How does a binder hold a surface where small side chains and exposed backbone lie among charged groups? Nonpolar patches need covering, yet any polar group buried along the way needs a hydrogen-bond partner. The target here is a helix-turn-helix protein from Pseudomonadaceae, and the binder is a nanobody. Every structure and binding outcome below comes from a computer prediction, and none from an assay.

Target sequence: MNISQMLKALTDGGMSQNEIAKAIGVSQPTIHRALKGSPMLYESGKRIEQLYAERVAGPAAQAAAA

Starting nanobody: QVQLQESGGGLVQAGGSLRLSCAAAGRTLSTYAVGWFRQAPGKEREFVGTMAWSVGLAYYADSVKGRFIISRDNAKNTVYLQMNSLKPEDTAVYYCAARNLRDRSNYYFDYWGQGTQVTVSS

Computed backbone of the complex, before any changes:
């Protein structure tokens, strides 16, 4: 399961659990449980994937022009 | 700061494989996103894929999903791009790049290698 890894990467990168919760529209306890491996609703998981992609790719399409 | 050096580029026939390496120096990458971009002649630089170093989970551009694999070796402080099923449209200069995830005021990749040429012949 990749969701807990994505959340770990986001917190290692400096986002708090509260910040992540607000960004994807869930409660902080929901983020805490997901970090521990508890399953999430499909839509919440997709939002985490998108947040992860935005953080690791950045605004890559527009920012990569040198 | 972070210094990046790519290697492994070259000429390869369509359908072939090639592995690029990017050695990093200067600091540990534990709070960084690292990965690969490419630029073909006459085109803008294109995202290929990146990963958060701490977990090694890559996010890829649609055009390379299933064909390219990003990995890293903590001991060597090195990120890799395994390119399989290469196509002529993969021809480009490939750049290694790194971004400090804790830099919340800067969403751009700040550290870049010199690039390594990959040419895929038909």
């Amino acid at each position: 399961m990749n969701i807990s890894q994505m959340l770990k990467a986001l917190t290692d990168g400096g986002m708090s659990q509260n910040e992540i919760a607000k960004a994807i529209g869930v409660s902080q306890p929901t983020i805490h449980r997901a970090l521990k491996g508890s399953p999430m609703l499909y839509e919440s998981g997709k939002r985490i994937e998108q947040l992860y992609a935005e953080r690791v790719a950045g605004p890559a399409a527009q920012a990569a022009a040198a | 700061q972070v210094q990046l050096q790519e290697s492994g580029g070259g000429l390869v026939q369509a359908g072939g494989s090639l592995r690029l390496s990017c050695a990093a120096a200067g600091r540990t990458l534990s709070t960084y996103a690292v990965g690969w971009f490419r630029q073909a002649p006459g085109k803008e630089r294109e995202f290929v894929g990146t990963m958060a170093w701490s977990v090694g989970l890559a996010y890829y551009a649609d055009s390379v999903k299933g064909r390219f694999i990003i990995s890293r070796d903590n001991a060597k402080n090195t990120v890799y791009l395994q390119m399989n099923s290469l196509k002529p449209e993969d021809t480009a200069v490939y750049y290694c790049a790194a971004r400090n995830l804790r830099d919340r005021s800067n969403y751009y990749f700040d550290y870049w290698g010199q690039g390594t040429q990959v040419t895929v012949s038909s």

Numbering runs sequentially along each chain, with no antibody scheme. The site is mostly helical and draws on both ends of the target sequence. Swaps are always in the nanobody, and each variant is made from the running best and compared with it.

What happens when A33V in CDR1 joins R102K and Y108I in CDR3? Predicted affinity is lower. V33 still rests on target V56. K102 keeps the hydrogen bond to target D12's backbone but leaves G13, and I108 gives up target P59 to graze Q62. The pose shifts, and binder A52 loses its hold on target Y52. No single swap can be blamed.

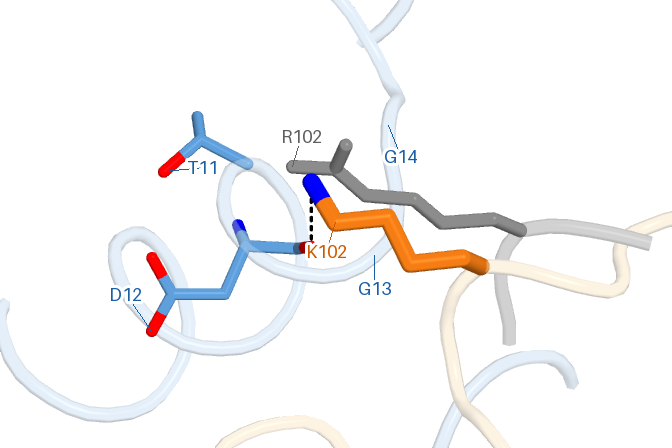
R102K beside target T11, D12, G13 and G14, with the old side chain gray, the new one orange and the target blue. Throughout, dashed lines are the polar contacts of just the one model drawn; the text goes by what most predictions agree on, which may be fewer bonds.

How does L57D in CDR2 fare with R99A and R102Q in CDR3? The set is predicted to weaken binding greatly, and no reliable pose emerges. Binder L57 lay against target N2, M6 and Y52, a largely nonpolar spot that probably suits a carboxylate poorly. The two arginines also bonded to the backbone of target R55 and D12, so several contacts are at stake together.

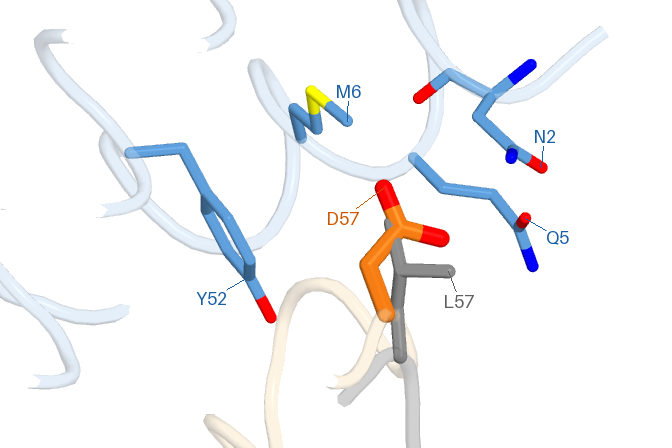
L57D overlaid on the earlier pose, near target N2, Q5, M6 and Y52.

What does F109W in CDR3 do alone? It is computed to be unfavorable. Phenylalanine sat against target A57, whereas tryptophan only brushes V56, A57 and P59. The larger ring apparently cannot settle as closely.

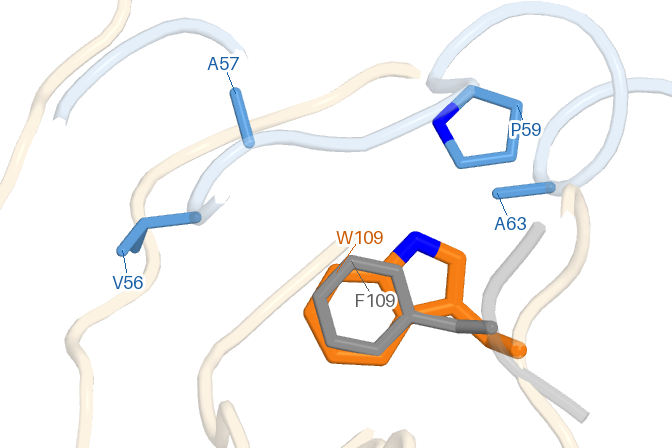
F109W with target V56, A57, P59 and A63.

And R104K, in the same loop? Predicted affinity is essentially unchanged, so the arginine stays. Lysine keeps the salt bridge to target E19. It loses the hydrogen bond to target G14's backbone and the packing on R55, but also escapes R55's like charge, while binder L101 gains contact with target G13. These effects may cancel.

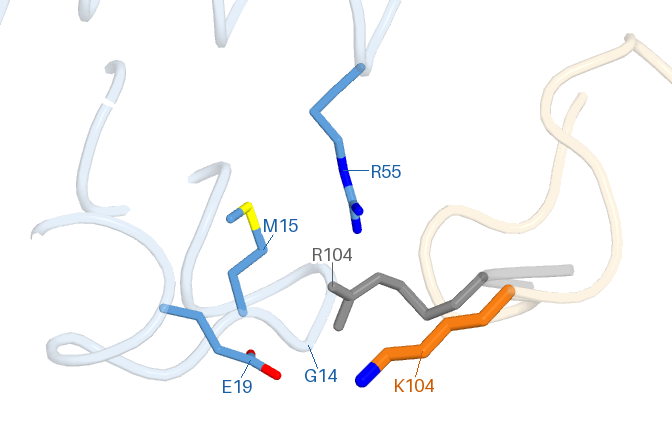
R104K with target G14, M15, E19 and R55.

What if L57D is paired with R102D? Predicted affinity is far lower, and the model cannot place the binder with confidence. Aspartate again replaces the leucine against target M6 and Y52. The second swap puts a negative charge where arginine bonded to the backbone of acidic target D12. Either mismatch could be responsible.

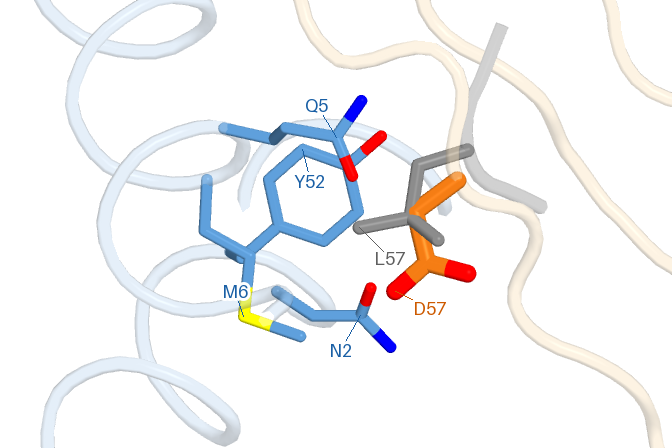
L57D overlaid on the earlier pose, with target N2, Q5, M6 and Y52.

How do Y59G in CDR2 and L101K and F109W in CDR3 behave together? They are computed to be highly unfavorable, leaving no dependable pose. Glycine removes the ring that covered target A53 and A57, and lysine brings a positive charge where leucine leaned on target R55. Both plausibly add to the cost F109W shows alone.

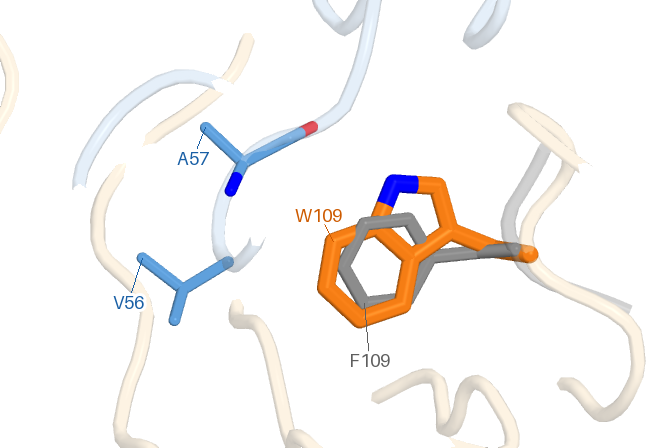
F109W overlaid on the earlier pose, beside target V56 and A57.

What follows from A52P in CDR2? The swap is predicted to weaken binding, and the pose becomes uncertain. Binder A52 both touched target Y52 and hydrogen-bonded to it through its own backbone. Proline lacks an amide hydrogen and restricts the chain, which could disrupt that arrangement.

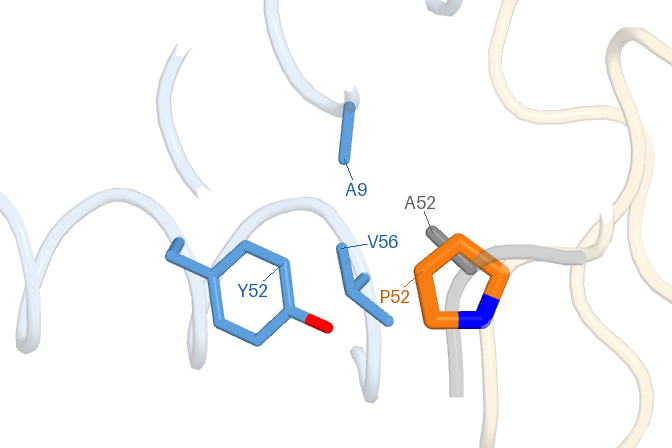
A52P with target A9, Y52 and V56.

What about A58P, further along CDR2? Predicted affinity is higher, and this variant becomes the running best. Neither residue touches the target consistently, so contacts do not explain the gain. Proline may steady the backbone between binder L57 and Y59, which do touch it.

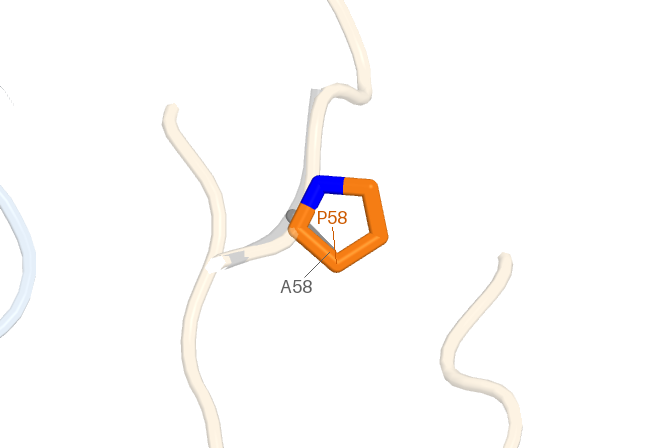
A58P, with no target residue close enough to draw.

How does M51P, also in CDR2, compare? It is computed to be strongly unfavorable, with no trustworthy pose. Methionine only grazed target Y52 and V56, so lost contact explains little. Proline more likely distorts the strand carrying binder T50 and A52, both hydrogen-bonded to the target.

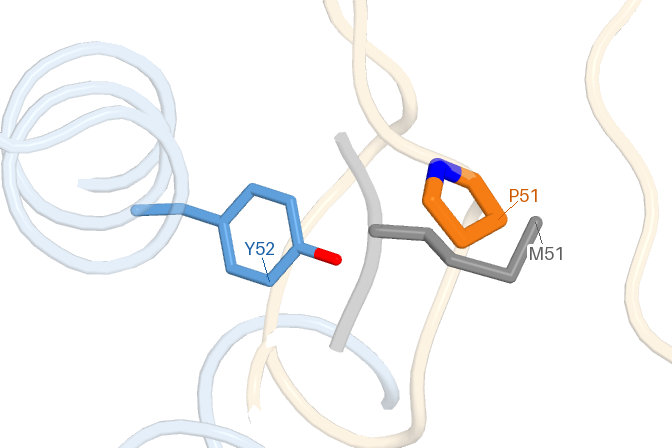
M51P overlaid on the earlier pose, near target Y52.

What comes of T31V in CDR1 with F109L in CDR3? Predicted affinity is much lower. V31 skims target D12 as threonine did, but L109 loses phenylalanine's contact with target A57. The pose moves, and binder T50 trades its hydrogen bond to target V56's backbone for simple packing. Leucine may be too small here, though T31V could contribute.

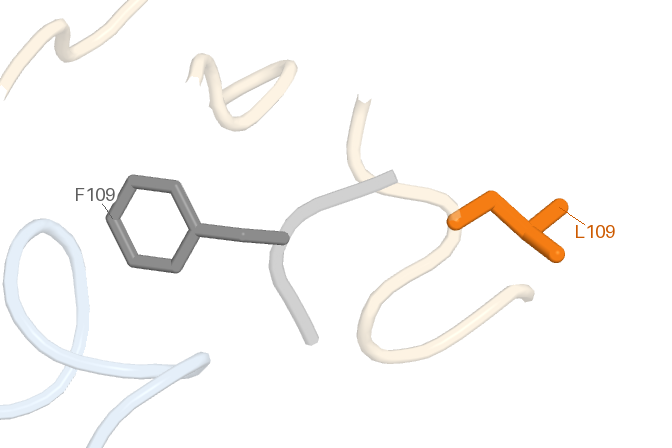
F109L with the old binder overlaid on the new pose, and no target residue near enough to draw.

What do S30N and T31S in CDR1 do alongside Y107P in CDR3? Together they are predicted to strengthen binding, and all three enter the running best. N30 and S31 lightly touch target D12, and P107 rests on target P59 as tyrosine did. Binder L101 gains packing on target G13 and binder R102 gains a backbone-to-backbone hydrogen bond with it, while binder R104 stops packing on target R55. CDR3 may be better seated, but the credit cannot be divided.

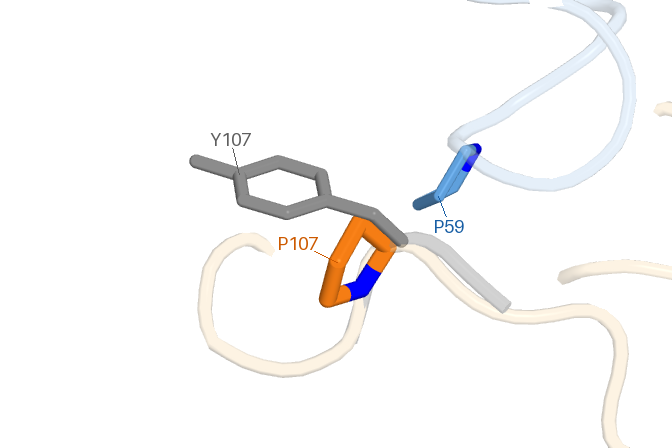
Y107P beside target P59.

What is the effect of M51Y, A52V and L57N, all in CDR2? The trio is predicted to weaken binding severely, and no convincing pose remains. Binder A52 and L57 both packed on target Y52 and bonded to it through their backbones. Bulkier residues at 51 and 52 may crowd this fit, and asparagine offers less nonpolar surface than leucine.

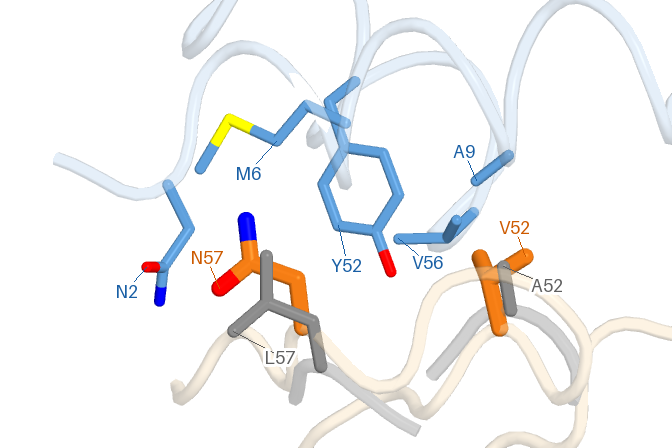
L57N and A52V overlaid on the earlier pose, with target N2, M6, A9, Y52 and V56.

Where does N106S in CDR3 lead? Predicted affinity holds about level, and the running best stands. Neither side chain has a lasting target contact. Framework residue F47 gains packing on target A60, while binder R102 loses its backbone bond with target G13.

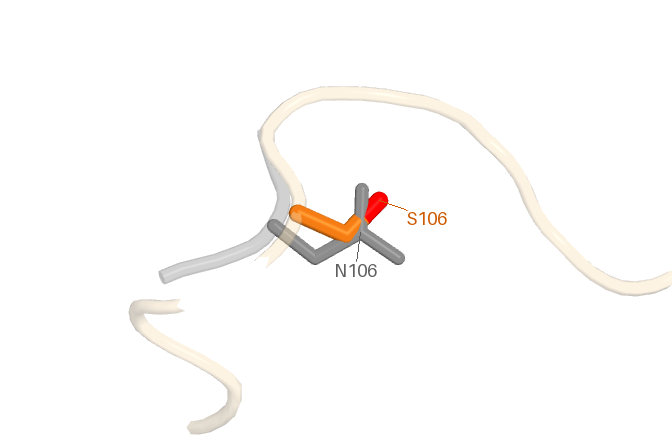
N106S, with no target residue within drawing range.

And N106S combined with Y59V in CDR2? The pair is computed to be favorable and is carried forward. Tyrosine covered target A53 and A57, whereas valine nestles against target Y52, A53 and V56, although binder L57 loses contact with target M6. S106 still makes no steady contact and was neutral alone, so the gain probably comes from valine's compact fit.

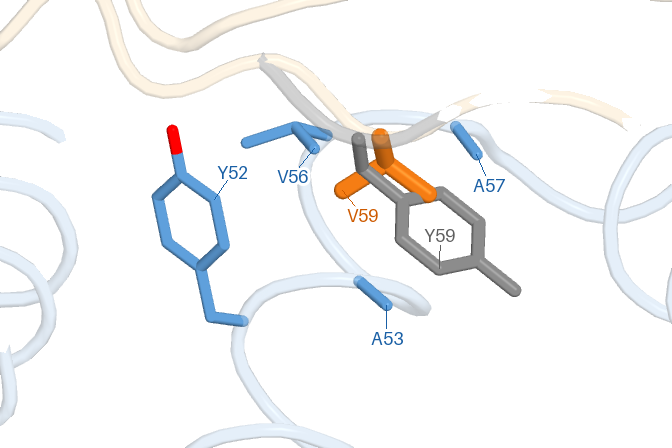
Y59V with target Y52, A53, V56 and A57.

How do T50L and S54L in CDR2 fare with Y108F in CDR3? Predicted affinity is sharply lower, with no well-defined pose. Each swap removes a hydroxyl. Binder T50 bonded to target V56's backbone and binder S54 to target D12, which leucine side chains cannot do. Phenylalanine keeps a ring to offer target P59, making the leucines the likelier culprits.

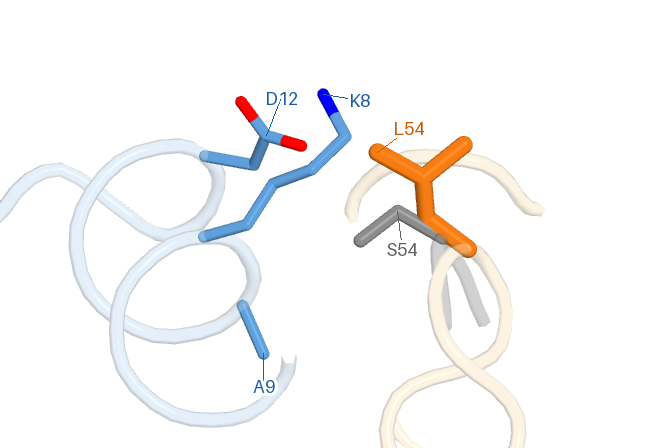
S54L with target K8, A9 and D12.

What happens with R99Q and R102K in CDR3? The pair is computed to be very unfavorable, and the binder finds no confident placement. Binder R99 bonded to target R55's backbone despite their like charges, while binder R102 bonded to target D12 and G13 and lay along G13 and G14. Arginine's reach and broad hydrogen-bonding tip may matter, though neither position is isolated.

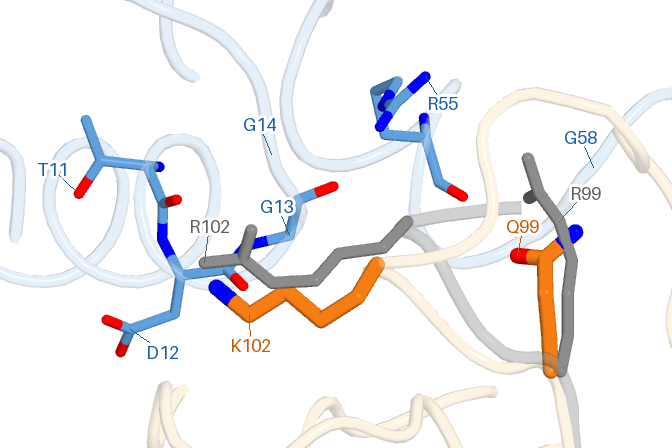
R102K and R99Q overlaid on the earlier pose, with target D12, G13, G14 and R55.

What does S31A in CDR1 change? Predicted affinity barely moves, so serine stays. Serine skimmed target D12 and G13, alanine skims only D12, and binder R102 loses its packing on target G14. The hydroxyl appears dispensable.

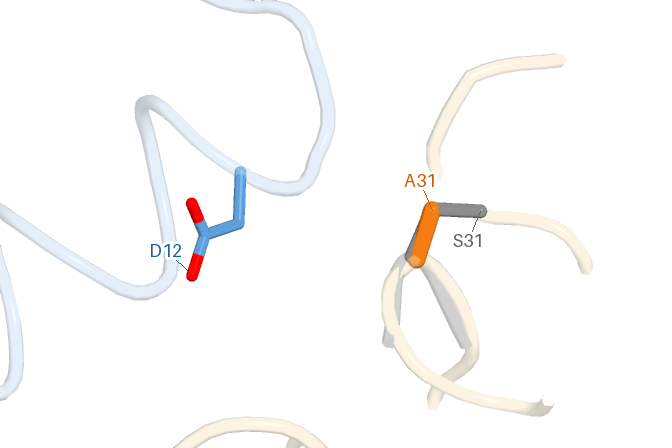
S31A beside target D12.

The best design overall carries S30N, T31S, A58P, Y59V, N106S and Y107P. Its predicted affinity is far higher than that of the start, and its modelled interface is confident.

Final nanobody: QVQLQESGGGLVQAGGSLRLSCAAAGRTLNSYAVGWFRQAPGKEREFVGTMAWSVGLPVYADSVKGRFIISRDNAKNTVYLQMNSLKPEDTAVYYCAARNLRDRSSPYFDYWGQGTQVTVSS

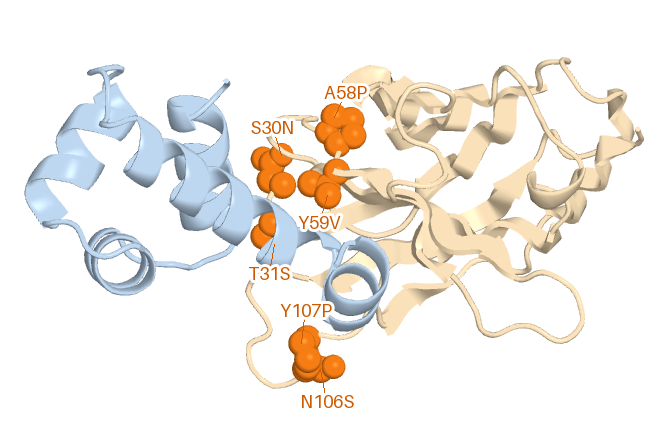
The final complex, with the target pale blue, the binder pale orange and side chains that differ from the start as orange spheres.

What, then, does this target want? The predictions favor compact nonpolar side chains around target Y52, A53 and V56, supplied by binder A52, V55, L57 and V59, with proline behind them at 58. They favor phenylalanine at binder 109 against target A57, with binder P107 and Y108 on target P59.

The favored designs also keep hydroxyls at binder 50 and 54, for target V56's backbone and D12, and arginines at binder 99 and 102, for the backbone of target R55 and D12. These positions changed only in combinations, so their individual worth is less certain. At binder 104, either arginine or lysine can pair with target E19.

The predictions argue against proline at binder 51 or 52 and tryptophan at 109. More tentatively, they discourage leucine at 109, polar or acidic residues at 57, and trading hydrogen-bonding side chains for greasy ones.